This site sets exposed methionine, isoleucine and valine side chains among lysines and arginines, so a binder faces nonpolar surface and positive charge side by side. The target is a nuclease-associated modular DNA-binding 1 domain-containing protein from Vibrionaceae, possibly a single domain of it.

Target sequence: MSELIIGNLTFATRTEAARHFGINPKLVTERMTKRGWTLEQALELKPSPSRVYAKKVVLNGVEYKSMHQAAKELGVAQSTLMNRIKTGITVEEALLGSYVKS

Starting minibinder, with two helices and 74 residues: SNHYVPPGSMVTEEDLEEKMDELSTANLAHEKAKAAGDGTAIIRAFARVLSIVSDLEDLFARGERDKAEEAANQ

Structure prediction before any mutation:
């Protein structure tokens, strides 16, 4: 690696770029080599490939960036969520279940 | 960097995010097919939803199996 160009900035190494943007250098490398992300995506300066197309989830007027984030914040167990979705209901219904009645 | 490569076996949060985003998108397509009343599209969209759920269940099971194997090796 001789040079890395990010906008108008140039860095000698991925580690230098990661430190500048406050991201763990090992995570940056893993994202690029294992996931095929661009440097800007690995540095969290642009959305990851799946996040570019992801639909936000809105539940009772609260917006979540993703289904995964919503499940984590609502404390919905993974197995519970999967079983609900298998019945053919929406993501919103699966995340809320009988938890929220009003 | 050198040739040290730690064993990669844990399901990462990025892996889960990617697959969960696929599920959300497939679920929306299923809803659109139902709204359109297109029976063939409904069947195909739901089949894709179930396929993604199976992949997620497999990812979850692999994580639990790795934890159990680690504990058993104590």

Nothing here is measured: structures and binding outcomes alike are computed predictions. Each step applies script-chosen substitutions to the reference, meaning the best binder design so far.

At the start, binder helix 1 runs past target H68 and M67 toward the target's G88 to T90 loop, while helix 2 lies against target Q78, M82 and K86.

## Step 1: D66E/E70Y

For the D66E/E70Y variant, the predicted binding affinity improves. Neither helix 2 position holds a lasting target contact before or after. Elsewhere, binder M10 gains packing against target N24, and binder R62 forms a salt bridge with target E30. The benefit may be indirect, and neither substitution can be singled out. Both enter the reference.

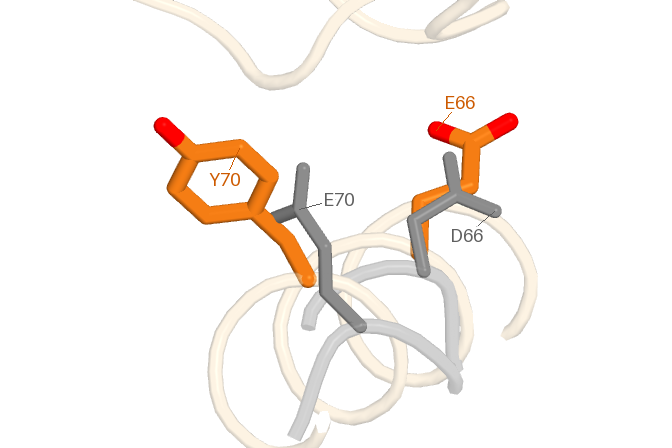
D66E/E70Y with the old binder laid onto the new pose: old side chains are gray, new ones orange, and target residues, blue in close-ups, are too distant to appear here. In every panel, a dashed line is a polar contact in that particular model; the description keeps to bonds found in a majority of the models.

## Step 2: M10P/E13N

If M10P/E13N goes ahead, the reference is predicted to remain by far the better binder. In the binder's leading loop, M10 rests against target N24, K26 and L27. On helix 1, E13 hydrogen-bonds to target H68 and pairs with target K72. The variant cannot be placed reliably and is dropped. Proline restricts the backbone and asparagine removes a charge, and either could be responsible.

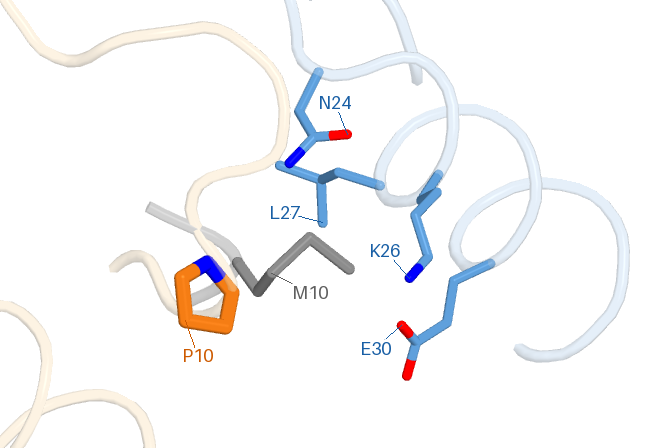
M10P laid onto the earlier pose, beside target N24, K26, L27 and E30.

## Step 3: E17D/D58E/E66H

E17D/D58E/E66H seems to hurt predicted binding. Binder E17, on helix 1, hydrogen-bonds to target S66 and lies against target H68, whereas the shorter aspartate meets target A54 instead. On helix 2, E58 gains a hydrogen bond to target N24, and position 66 stays free. The binder shifts and forms new salt bridges, but its E13 loses target K72. The new pairings apparently do not compensate, and the reference stands.

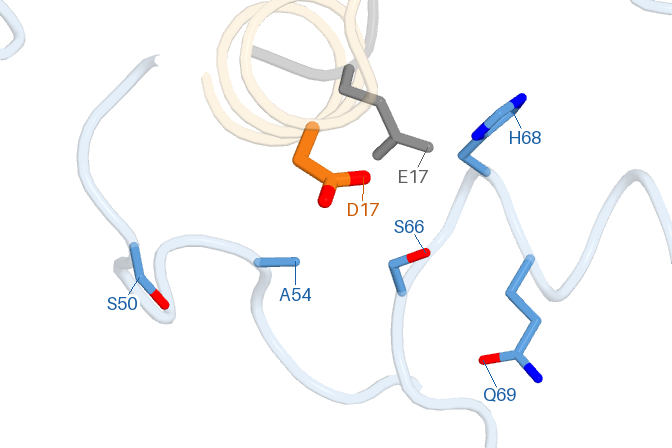
E17D with target S50, A54, S66, H68 and Q69.

## Step 4: S9E/S24H

For the S9E/S24H variant, the computed affinity improves. Binder S24, on helix 1, only grazes target M67 and V91, while histidine settles against them and target K55, plausibly filling spare room. In the binder loop, E9 pairs with target K34, though it also nears the like charge of target E30. Binder T12 and E14 gain contacts too, while the D15 bridge to target R31 and the R62 bridge to target E30 are lost. Both substitutions are carried forward.

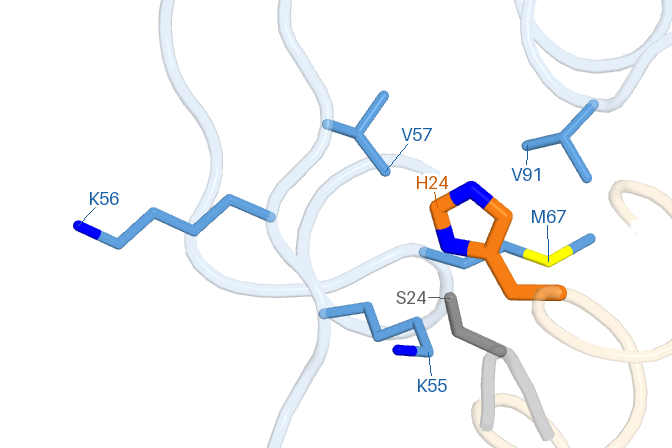
S24H with target K55, K56, V57, M67 and V91.

## Step 5: K34R/D55E

If K34R/D55E goes ahead, the reference is expected to be roughly matched as a binder. Binder K34, on helix 1, hydrogen-bonds to the backbone of target G88, which arginine only brushes. Position 55, on helix 2, makes no lasting contact either way. That hydrogen bond looks dispensable, but the variant is not adopted.

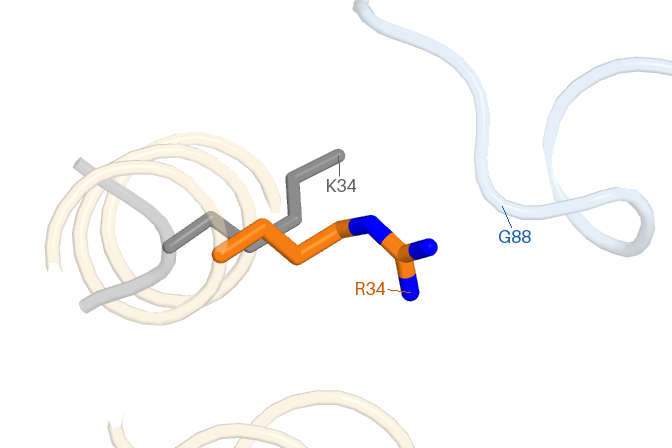
K34R beside target G88.

## Step 6: E13H/H24W/L50Q

E13H/H24W/L50Q seems to hurt modelled binding badly. Histidine at binder position 13 gives up the links to target H68 and K72. Binder W24 spreads over target V57, L59, M67, V91 and E92 and hydrogen-bonds to the target K56 backbone. On helix 2, Q50 trades packing against target K86 for a hydrogen bond to the target I85 backbone. The pose shifts, perhaps to fit the bulky indole, and binder E9 loses target K34. None is kept.

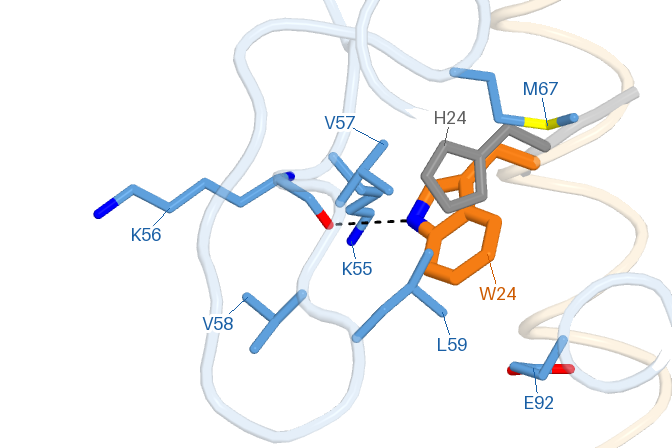
H24W with the old binder laid onto the new pose, near target K56, V57, L59, M67 and E92.

## Step 7: D21S/E66H

For the D21S/E66H variant, the predicted affinity declines sharply. In the reference, binder D21 on helix 1 touches target A54, and binder E66 now pairs with target K26. No dependable pose emerges for the variant. Removing two acidic side chains may weaken attraction to this basic surface, and the reference retains both.

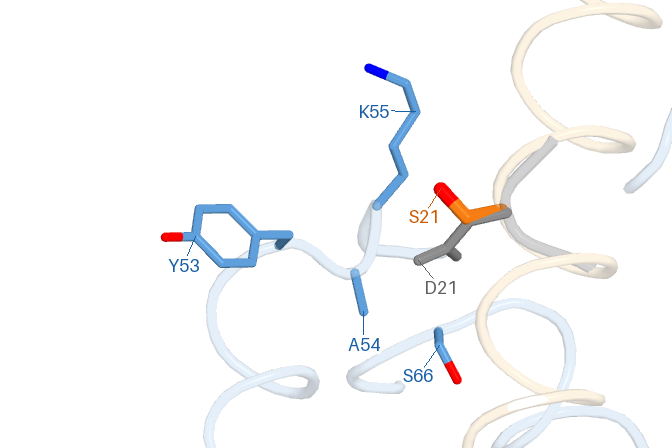
D21S laid onto the earlier pose, beside target Y53, A54, K55 and S66.

## Step 8: E14Y/E57W

If E14Y/E57W goes ahead, the reference is predicted to stay much the stronger binder. E14, on binder helix 1, pairs with target R31 and lies against target R35 and W37. E57, on helix 2, rests on target M82 and pairs with target K86. Aromatic rings add bulk and cannot form these salt bridges, which may explain why the variant's placement is uncertain. It is discarded.

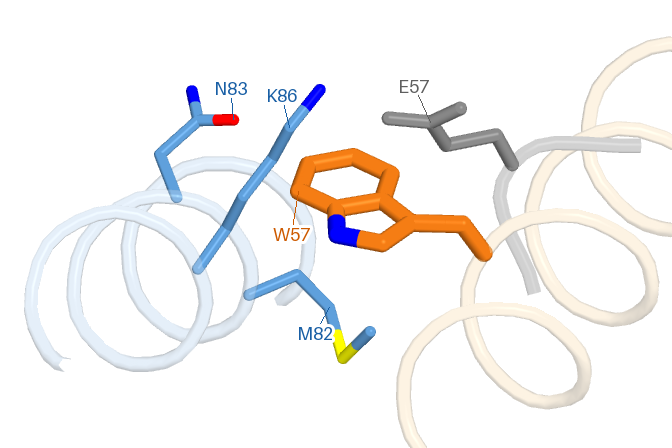
E57W with target M82, N83 and K86.

## Step 9: E13S/E57D

E13S/E57D appears to do great harm to predicted binding and is not kept. Binder S13 no longer engages target H68 or K72. Binder D57 preserves the salt bridge to target K86 but loses the packing against target M82, and binder N27 loses its hydrogen bond to the target I89 backbone. Reach may matter as well as charge, though the two substitutions cannot be separated.

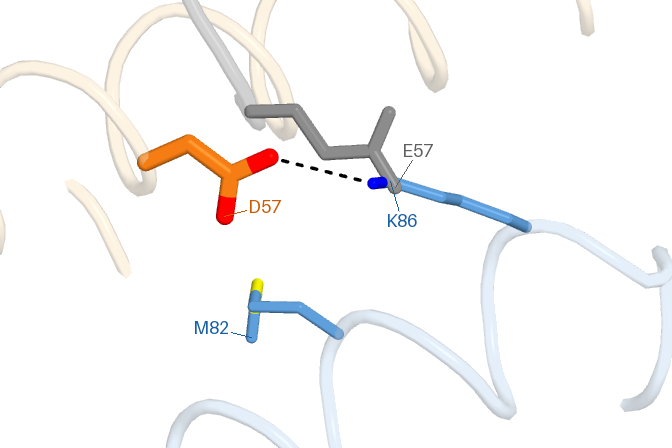
E57D with target M82 and K86.

## Step 10: M20S/L23F/Y70V

For the M20S/L23F/Y70V variant, the modelled affinity falls steeply. On binder helix 1, M20 and L23 cover target M67 and M82, with M20 also touching target H68. Binder Y70 by now lies against target N24 and P25. The variant finds no reliable pose and is set aside. Serine and valine may leave gaps, while phenylalanine may crowd the nonpolar patch.

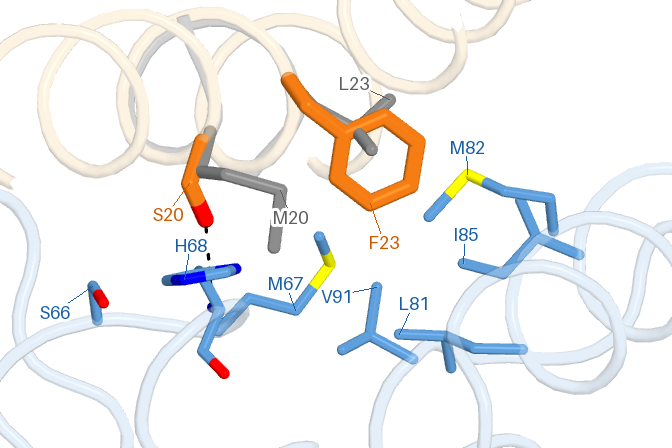
M20S/L23F with target M67, H68, M82, I85 and V91.

## Step 11: E17D/L23K

If E17D/L23K goes ahead, the reference is expected to remain the far better binder. Binder E17 is again shortened where it meets target S66 and H68, and a charged lysine replaces the leucine against target M67 and M82. Burying that charge would probably be costly, but the complex is too uncertain to confirm it. The reference is unchanged.

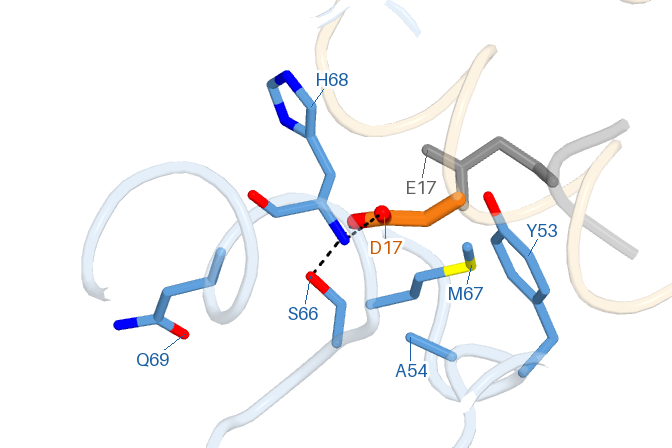
E17D with target Y53, A54, S66, M67, H68 and Q69.

## Step 12: M10T/E17H

M10T/E17H seems to weaken computed binding severely. The binder takes a different pose, in which neither new residue holds on to the target. Binder position 10 loses target N24, K26 and L27, and position 17 loses target S66 and H68. One or both original side chains probably help set the orientation, and both stay.

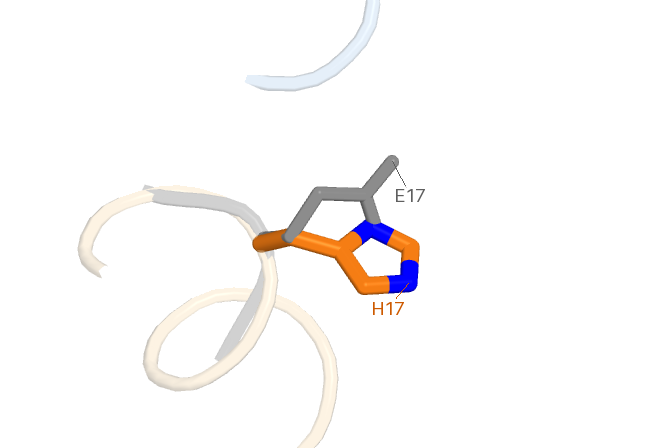
E17H with the old binder laid onto the new pose, and no target residue near enough to draw.

## Step 13: E14D/E18I/H24V

For the E14D/E18I/H24V variant, the predicted affinity holds about steady. On binder helix 1, position 14 loses its salt bridge to target R31, and position 18 loses its bridge to target R35. Binder V24 still meets target K55, M67 and V91. This suggests that these bridges are expendable and that the packing at position 24 needs no ring. The reference stays in place.

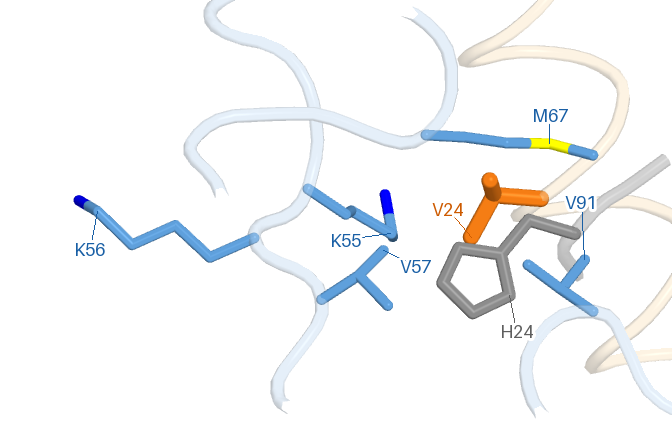
H24V with target K55, K56, V57, M67 and V91.

## Step 14: E17R/F46I

If E17R/F46I goes ahead, the reference is predicted to bind far better than the variant. Arginine reverses the binder's charge beside target S66 and H68. On helix 2, isoleucine replaces the F46 ring that lies over target K86 and G88. Repulsion from a basic surface and lost packing are both plausible, but there is no trustworthy pose to decide between them. Neither substitution is kept.

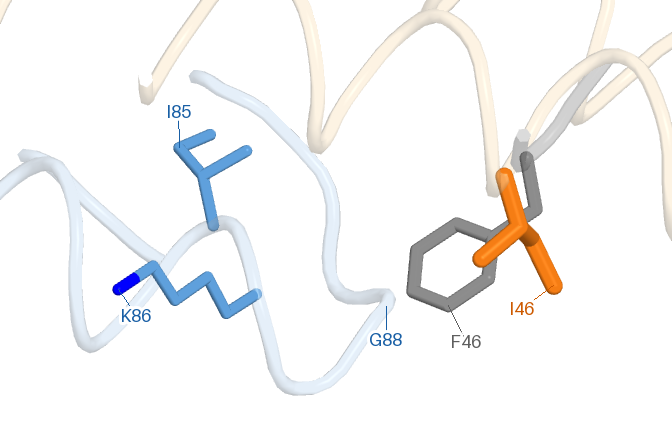
F46I laid onto the earlier pose, beside target I85, K86 and G88.

## Step 15: E18M/E31I/F60H

E18M/E31I/F60H seems to matter little for predicted binding. Binder M18 trades the salt bridge with target R35 for packing against target V52. I31 on helix 1 still touches target T90, and H60 on helix 2 still touches target Q78. Elsewhere, new polar links to target K55 and Q78 may offset lost packing. These positions look tolerant, but the reference is retained.

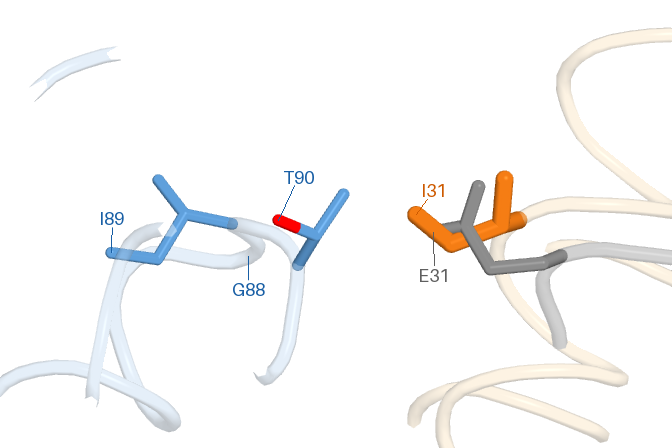
E31I with target G88, I89 and T90.

## Step 16: S1N/N27L/K34R

For the S1N/N27L/K34R variant, the computed affinity improves. Binder N27, on helix 1, hydrogen-bonds to the backbone of target I89 and V91, whereas leucine nestles among target M67, I85 and V91. Binder D21 and T25 gain polar links to target K55, although binder L23 leaves target M67. Neither the binder's terminal N1 nor its R34 holds a target contact, and K34R belongs to the neutral pair in step 5. The nonpolar fit of leucine is thus the likeliest cause, though it is not tested alone. All three are carried forward.

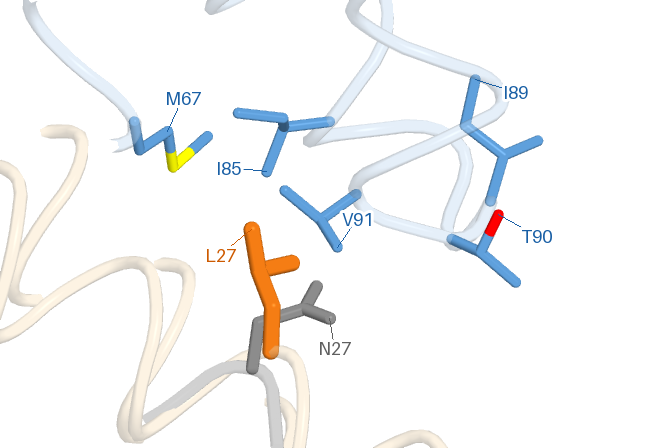
N27L with target M67, I85, I89, T90 and V91.

## Step 17: E9Q/D15Q/H24M

If E9Q/D15Q/H24M goes ahead, the reference is expected to remain the better binder. The glutamines remove the salt bridges from binder E9 to target K34 and from binder D15, on helix 1, to target R35. Binder M24 keeps the histidine's partners and adds target V57, but binder D21 loses links to target K55. Lost charge pairing may outweigh the extra packing, and the variant is dropped.

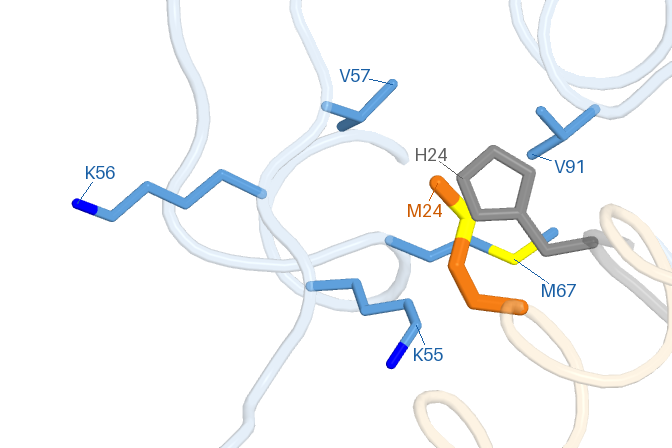
H24M with target K55, K56, V57, M67 and V91.

## Step 18: L23F/E31D/F46W

L23F/E31D/F46W seems to hurt predicted binding greatly. Binder F23 keeps target I85 but exchanges target M82 for M67. The shorter binder D31 loses the hydrogen bond to the target V91 backbone and only skims target T90, while binder W46 still covers target K86 and G88. Binder L27 and H30 lose packing against target M67 and G88, respectively, so the larger rings may be disturbing the fit nearby. None is adopted.

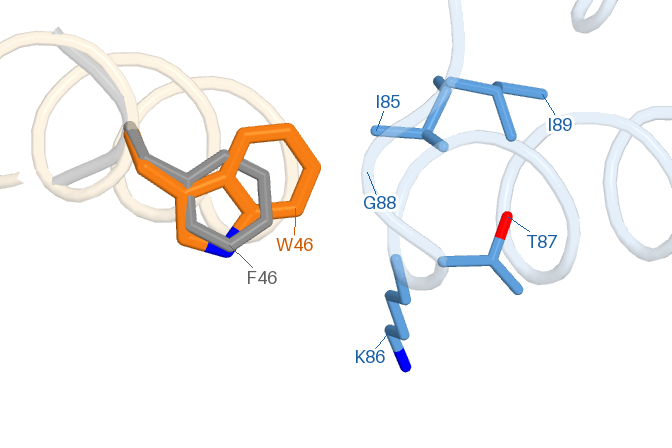
F46W with the old binder laid onto the new pose, near target I85, K86, T87, G88 and I89.

## The resulting design

The best design is the one from step 16, which carries S1N/S9E/S24H/N27L/K34R/D66E/E70Y. It is predicted to bind far better than the start, and its interface is modelled with confidence.

Final sequence: NNHYVPPGEMVTEEDLEEKMDELHTALLAHEKARAAGDGTAIIRAFARVLSIVSDLEDLFARGEREKAEYAANQ

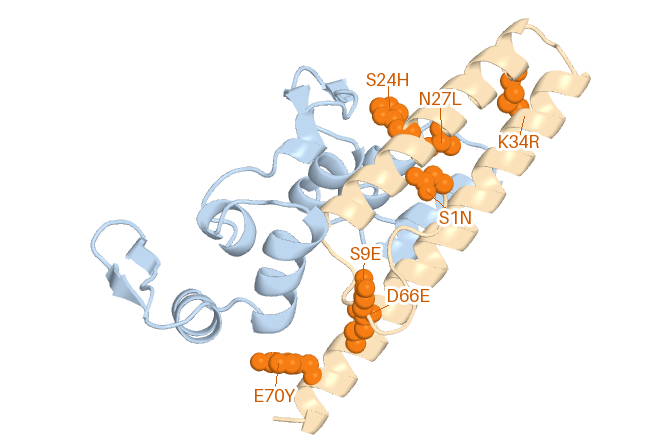
The whole final complex, with the target pale blue, the binder pale orange and side chains that differ from the start as orange spheres.

## What the target wants

The predictions favor a closely fitted nonpolar center over target M67, M82, I85 and V91, supplied by binder M20, L23 and L27. Histidine or valine suits binder position 24 at its edge, and binder F46 covers target K86 and G88.

Around that center, they favor acidic side chains with enough reach: binder E13 for target H68 and K72, binder E17 for target S66 and H68, and binder E57 for target M82 and K86. Every variant that replaces one of these glutamates fares worse, as do those replacing binder M10. Binder E9, D15 and D21 appear to add useful pairing with target K34, R35 and K55, respectively. Binder positions 18, 34, 55 and 60 look more forgiving.

The predictions argue against shortening, neutralizing or reversing the key glutamates, shrinking binder M20, placing lysine or phenylalanine at position 23, or using tryptophan at 24, 46 or 57. Because substitutions always come in groups, each preference is an inference. Overall, the predictions favor moderately sized packing side chains that leave the key charged contacts in place.